# A nanobody at the surface of a bacterial globin

The target was a globin domain-containing protein from Rhodobacterales. Its binding site spanned several helices and two connecting loops, mixing nonpolar side chains with charged residues and exposed backbone.

Target sequence: MPLEPQQIDLIRESFDVLKKNPNRRSVEFYQAFFARAPEVKGMFREDLEGQGMRFLTTLSLIVGHLDRPEAIDSRLEELGHTHRAMGVTPEQFGPMGEALIEVLENALGEGFTAEARKAWEAGFAEISQFVIAKGGIGAD

The binder was a nanobody (VHH) of 116 residues.

Starting sequence: QLQLVESGGGLVQAGGSLRLSCTASGNAYAMGWFRQGPGKEREFVAVIRWFDGKTRYVDSVKGRFTISRDNAKNTLYLQMNSLKSEDTAVYYCAALRAVGALPLYWGKGTRVTVSS

A model of the two together, with the target as the first chain:
């Protein structure tokens, strides 16, 4: 992953803030996601906490390996293959990234600097492009 | 916490039909069927997306298998027609509850045996 070391530090520092209140941040994430992708809103209203925790766990794995992304290539490839199999489209990754940025802004307030935002946007774009490409998402 | 329970497997002669069911304890973004034949890796069979009902099938089952759902019963179906010996496998129900998360939720499987 072509992130600069300073960008990795910014991502990890801001992610640590999310991890302090994981249940709350998980619910906030899917609420923000559903606001941007309303076609799926009604399908998940009963277990947002559980679904968000699985997303945050997956994200934690990725964030923990940003300095050695090759160590999780097989897990990112699995993410891509499973999501393609289940019909996820490339267009759904943009709203996910935007929802994550909103949760970070809400959690950190003024502490979420322009540099931290840029680091997250770059990191999410790189990961999602890798997952889309390796999984063949949207090739049909 | 999502639980998936498959049923409907059994022994059937080639050319025959079988209907698999999978009851889910909650909602998902998408649900589908995978299978693992003797000595083979698990492979994708079919999926239905919840929000638009769009389906996708592996080429080897197109025109023979139909995936469907019953929202009121929270149940996924796989209608298997014109069965062949190569369809012999343990069939697994799978669900993706939320985009971006691993792993998928899995049922314990139901065995389908197609005799010639």
């Amino acid at each position: 992953m072509p992130l600069e070391p300073q960008q990795i530090d910014l991502i990890r520092e801001s992610f640590d803030v999310l991890k302090k209140n994981p249940n709350r941040r998980s619910v906030e994430f899917y609420q923000a996601f559903f606001a941007r992708a309303p076609e799926v809103k009604g399908m998940f209203r009963e277990d947002l906490e559980g679904q968000g925790m699985r997303f945050l766990t997956t994200l934690s794995l990725i964030v923990g390996h940003l300095d050695r992304p090759e160590a999780i290539d097989s897990r990112l490839e699995e993410l891509g293959h499973t999501h393609r199999a289940m019909g996820v489209t490339p267009e759904q990754f943009g709203p996910m990234g935007e929802a994550l940025i909103e949760v970070l802004e809400n959690a950190l307030g003024e502490g979420f600097t322009a540099e931290a935002r840029k680091a997250w946007e770059a990191g999410f774009a790189e990961i999602s492009q890798f997952v889309i490409a390796k999984g063949g998402i949207g090739a049909d | 916490q999502l639980q998936l329970v498959e049923s409907g497997g059994g022994l059937v002669q080639a050319g025959g039909s079988l209907r698999l069911s999978c009851t889910a304890s909650g909602n998902a973004y998408a649900m589908g069927w995978f299978r693992q034949g003797p000595g083979k890796e698990r492979e994708f069979v079919a999926v239905i997306r919840w929000f638009d009902g769009k389906t996708r099938y592996v080429d080897s089952v197109k025109g023979r298998f139909t995936i469907s759902r019953d929202n009121a019963k929270n149940t996924l179906y796989l209608q298997m027609n014109s069965l062949k010996s190569e369809d012999t496998a343990v069939y697994y129900c799978a669900a993706l509850r939320a985009v971006g998360a691993l792993p998928l939720y899995w049922g314990k499987g139901t065995r389908v045996t197609v005799s010639s």

Numbering is sequential along each chain and follows no antibody scheme. Each round compared a variant with the working design, the best obtained up to that point. Every structure here, like every gain, loss or neutral effect, was estimated by computation rather than measured.

## The surface around target M86

In round 1, the modeled complex suggested that A30S tightened binding relative to the starting design. Binder A30 had rested against target M86. Serine kept that contact and added a hydrogen bond to the M86 backbone, a plausible source of the gain, since a hydroxyl supplies a polar partner with little extra bulk. A30S entered the working design.

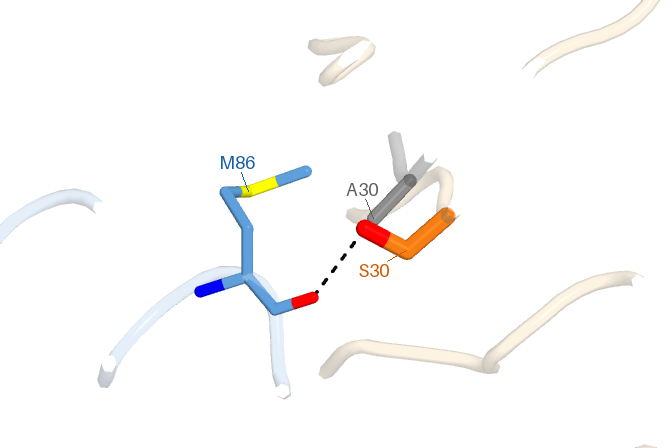
A30S beside target M86, with the old side chain in gray, the new one in orange and the target in blue. These views use one predicted model apiece and draw its polar contacts as dashes; the text goes by what most predictions agree on, which may be fewer bonds.

With the working design as the baseline, L102H/L104F sharply lowered predicted affinity in round 2. Binder L102 had lain against target L79, T82 and H83, and binder L104 against target T82 and M86. The variant could not be placed reliably. Rigid rings may have fitted this helical surface less well than leucines, and the pair was dropped.

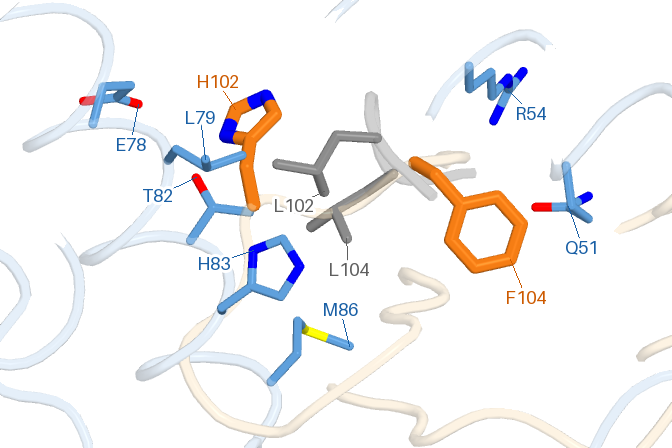
L102H/L104F laid onto the earlier pose, near target L79, T82, H83 and M86.

In round 3, Y29R/L96V appeared strongly detrimental to modeled binding. Binder Y29 had touched target V40 and V88 and hydrogen-bonded to the G87 backbone, while binder L96 had met target M86. No dependable complex emerged. A charge beside the valines or a shorter reach toward the methionine could have been responsible, and neither substitution was kept.

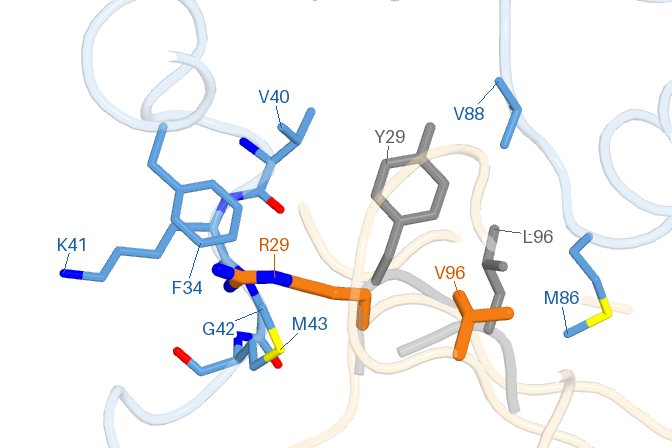
Y29R/L96V laid onto the earlier pose, near target V40, M43, M86 and V88.

## The nonpolar patch around target V40 and its surroundings

The model for round 4 suggested that F51G left binding essentially unchanged. Binder F51 had covered target E39 and V40, whereas glycine only grazed E39 and G42. The ring's contacts were apparently dispensable, or were offset elsewhere, as by a hydrogen bond from binder Y29 to target Q92. The working design retained F51.

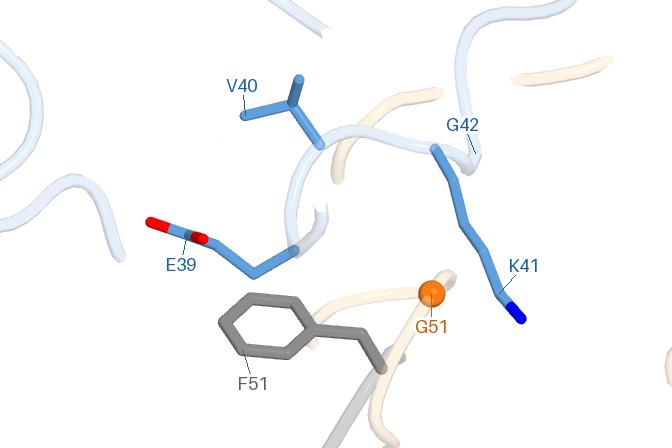
F51G beside target E39, V40, K41 and G42.

Against the same baseline, S30M/V99W greatly lowered predicted affinity in round 5. Binder V99 had nestled among target F33, V88 and M96, with its backbone bonded to target Y30. The variant had no reliable arrangement and was set aside. Tryptophan may have overfilled that nonpolar space, but the simultaneous loss of the binder's S30 hydroxyl left the cause unresolved.

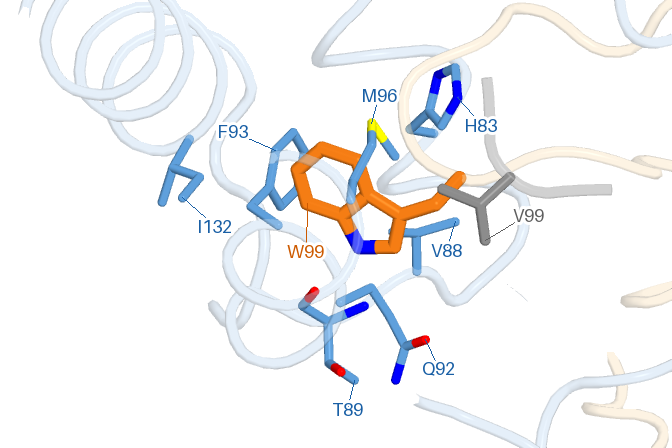
V99W laid onto the earlier pose, among target H83, V88, F93 and M96.

In round 6, N27F/A98L appeared detrimental to computed binding. Binder N27 had only skimmed the target loop, whereas phenylalanine settled against target M43. Binder A98 had touched target Y30, and leucine also reached target F33, F34, V40 and F44. However, binder Y29, F51 and R97 lost their packing against target V88, V40 and D47, respectively. The added bulk may have cost more in neighboring contacts than it supplied, and the pair was rejected.

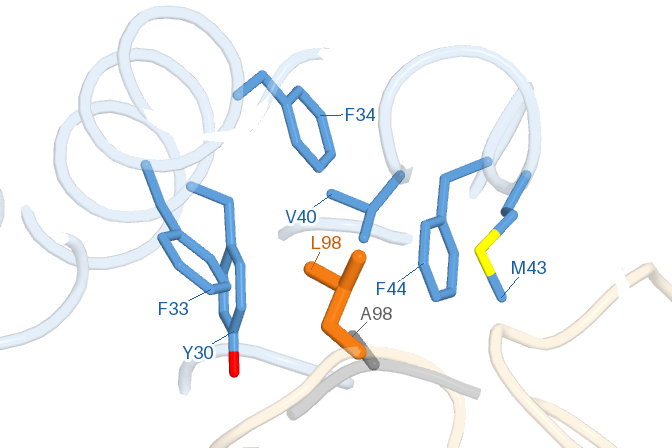
A98L among target Y30, F33, F34, V40 and F44.

Modeling in round 7 suggested that A101V/L102T loosened binding considerably. Binder A101 had made only glancing contacts, while L102 had rested on the target helix bearing L79, T82 and H83. Both replacements branch close to the backbone and might have distorted the binder's long CDR3 loop, although no trustworthy complex was available to show this. Neither was adopted.

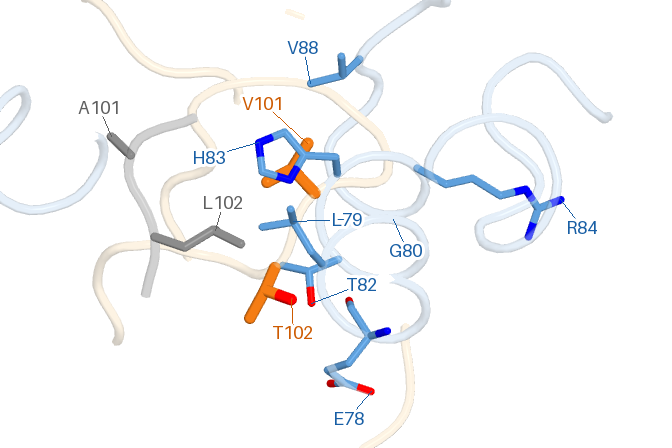
A101V/L102T laid onto the earlier pose, near target E78, L79, T82 and H83.

In round 8, Y29F kept predicted affinity near that of the working design. Phenylalanine preserved the contacts with target V40 and V88 and touched Q92, but could not hydrogen-bond to the target's G87 backbone. The ring therefore seemed to matter more than its hydroxyl. Binder Y29 stayed in place.

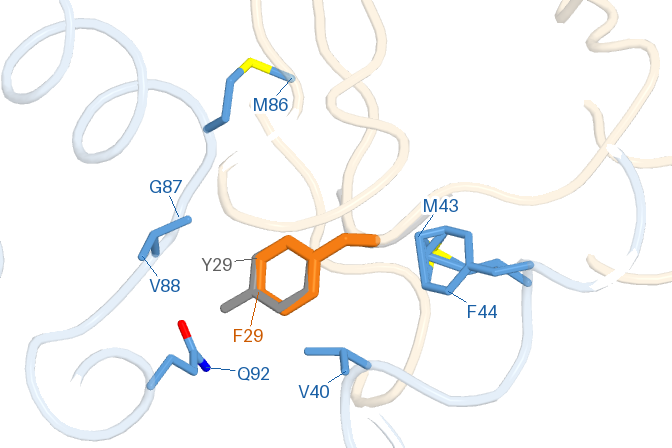
Y29F beside target V40, G87, V88 and Q92.

## The binder's CDR3 loop and its neighbors

In round 9, A28D/G100A appeared highly detrimental to predicted binding. Binder A28 had lacked a steady partner, while the G100 backbone had bonded to target H83. The variant found no convincing position and was discarded. Glycine permits tight approaches and turns that even a methyl group can obstruct, though the new aspartate could also have contributed.

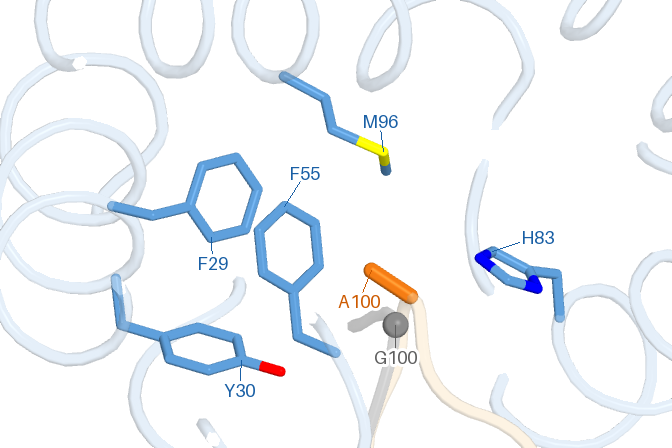
G100A near target Y30, F55, H83 and M96.

The complex modeled in round 10 suggested that R97L did not appreciably change binding. Binder R97 had touched target D47 and Q51 and formed a salt bridge with D47. Leucine kept only the Q51 contact. The bridge probably offered little net benefit, as often happens when charged groups must shed water to pair. The substitution was not carried forward.

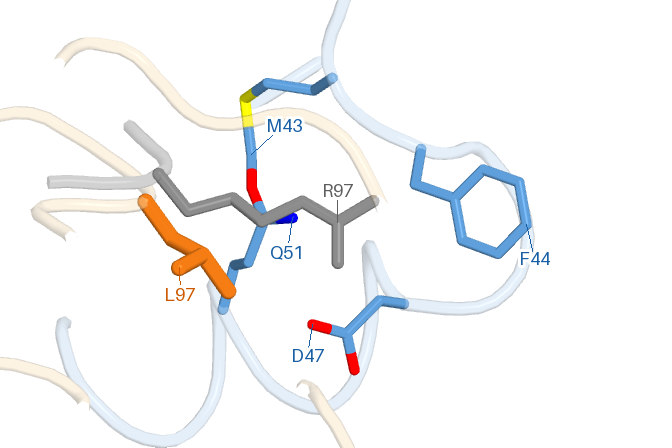
R97L beside target M43, F44, D47 and Q51.

Relative to the working design, V99G/Y105F lowered expected affinity steeply in round 11. Glycine removed the side chain that had met target F33, V88 and M96. Binder Y105 had leaned on target R54 and bonded to Q51, and phenylalanine lacked its hydroxyl. No secure placement remained, and the pair was dropped. An emptied nonpolar space was a reasonable explanation, but was not tested alone.

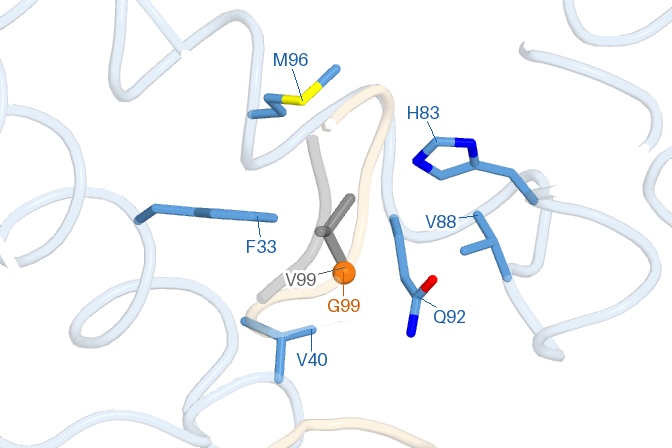
V99G among target F33, V40, V88 and M96.

In round 12, S30G/L102D appeared severely detrimental to modeled binding. Glycine lost the hydrogen bond to target M86 and scarcely reached that residue. Aspartate formed a salt bridge with target R75 and still touched L79, but left T82 and H83. Binder R97 also lost its bridge to target D47. The new charge pair apparently could not offset the combined changes, so the working design stood.

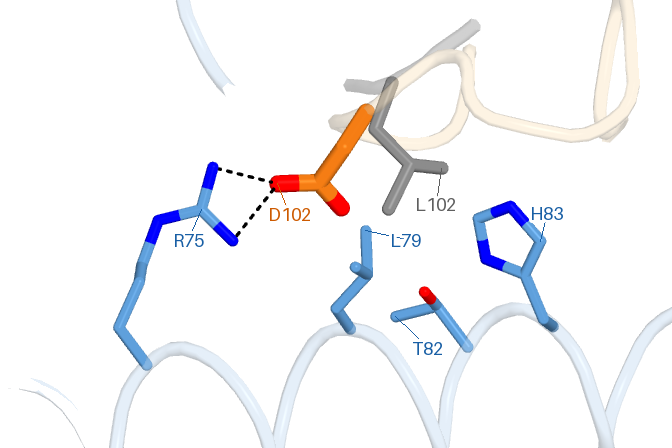
L102D beside target R75, L79, T82 and H83.

The prediction for round 13 was that S30R/M31F loosened binding greatly. Binder S30 had bonded to the backbone of target M86, a residue that binder M31 only brushed. The variant could not be positioned with confidence and was rejected. Arginine may have crowded the target loop, or phenylalanine may have disturbed the nanobody's own packing.

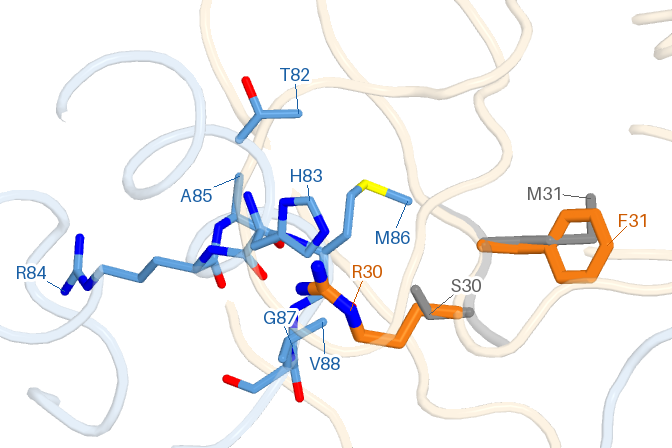
S30R/M31F laid onto the earlier pose, near target A85, M86, G87 and V88.

## The target from M43 to T58

With the working design as the baseline, F51G/P103E raised predicted affinity in round 14. Binder F51 had touched target E39 and V40, and binder P103 had met target R54 through packing and a backbone hydrogen bond. Neither replacement held a steady contact, so their direct interactions did not explain the gain.

Elsewhere, binder G100 gained a backbone bond to target T58 and binder Y29 a bond to target Q92, while binder L102 left target L79 and T82. Since F51G alone had been neutral, replacing proline may have let CDR3 settle differently, perhaps with help from the glycine. Both substitutions were carried forward.

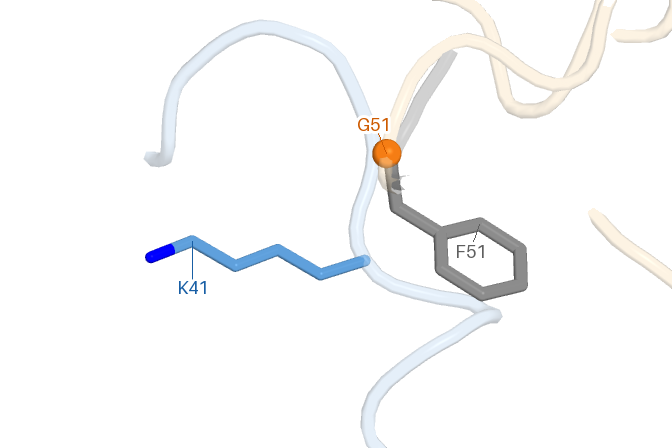
F51G near target K41, with the old binder laid onto the new pose.

In round 15, S30N/G100N appeared very detrimental to computed binding. Binder S30 had bonded to target M86, and the binder's G100 backbone to target T58 and H83. No credible complex resulted, and the pair was discarded. Although asparagine can form hydrogen bonds, it may have been too large at either position.

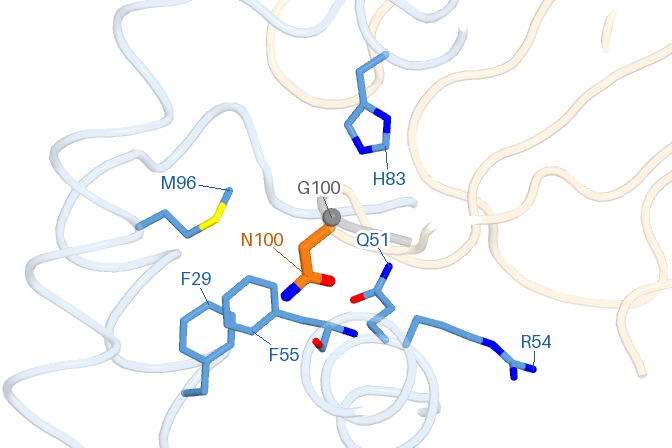
G100N laid onto the earlier pose, near target Q51, R54, F55 and H83.

In round 16, the modeled complex suggested that A28V/R97P tightened binding. Binder A28 had only grazed target M43 and Q51, whereas valine lay against M43 and the two backbones formed a hydrogen bond. Binder R97 had paired with target D47 but sat near the like charge of target R54. Proline gave up the salt bridge, rested against R54 and bonded through its backbone to target Q51. Binder N27 also gained a bond to the target's R45 backbone. Closer loop pairing and relief of repulsion could each have helped, and both substitutions were kept.

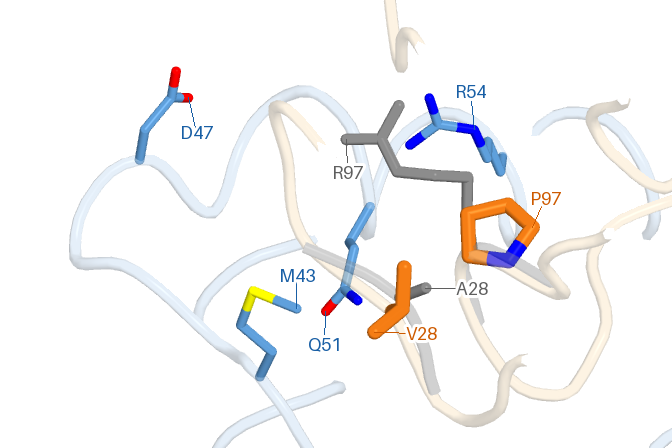
A28V/R97P beside target M43, D47, Q51 and R54.

## The interface as a whole

The best design overall carried A28V/A30S/F51G/R97P/P103E. Its interface was modeled with confidence, and it was predicted to bind far better than the start.

Final sequence: QLQLVESGGGLVQAGGSLRLSCTASGNVYSMGWFRQGPGKEREFVAVIRWGDGKTRYVDSVKGRFTISRDNAKNTLYLQMNSLKSEDTAVYYCAALPAVGALELYWGKGTRVTVSS

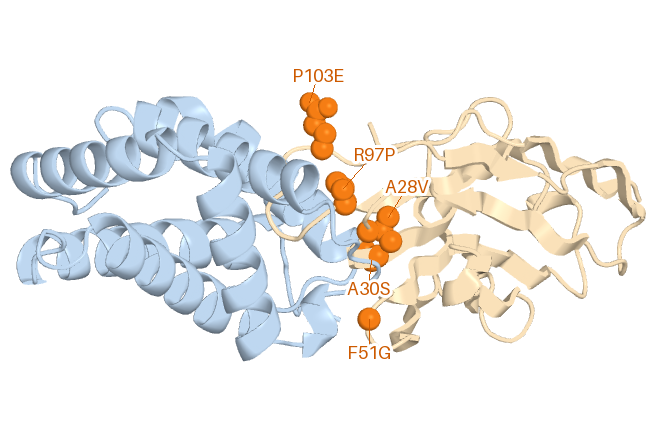
The final complex, with the target in pale blue, the binder in pale orange and side chains that differ from the start as orange spheres.

The predictions favored a binder that combined compact nonpolar contacts with hydrogen bonds to the backbone of the target's loops. In CDR1, that meant valine at 28 against target M43, an aromatic ring at 29 against target V40 and V88, and a small hydroxyl-bearing residue at 30 beside target M86.

In CDR3, the favored design placed leucines at 96 and 104 around target M86, alanine at 98 against target Y30, and valine at 99 among target F33, V88 and M96. Glycine at 100 offered its backbone to target T58 and H83, and leucine remained at 102. Proline at 97 and glutamate at 103 were each favored as part of a pair, while the ring at binder position 51 and the salt bridge to target D47 appeared dispensable.

The predictions disfavored variants that added bulk at binder positions 30 or 98 through 100, removed the side chain at 99, put a charge at 29, or made 102 polar. Each of those changes came with a second substitution, so they mark combinations to avoid more firmly than they set limits for any single position.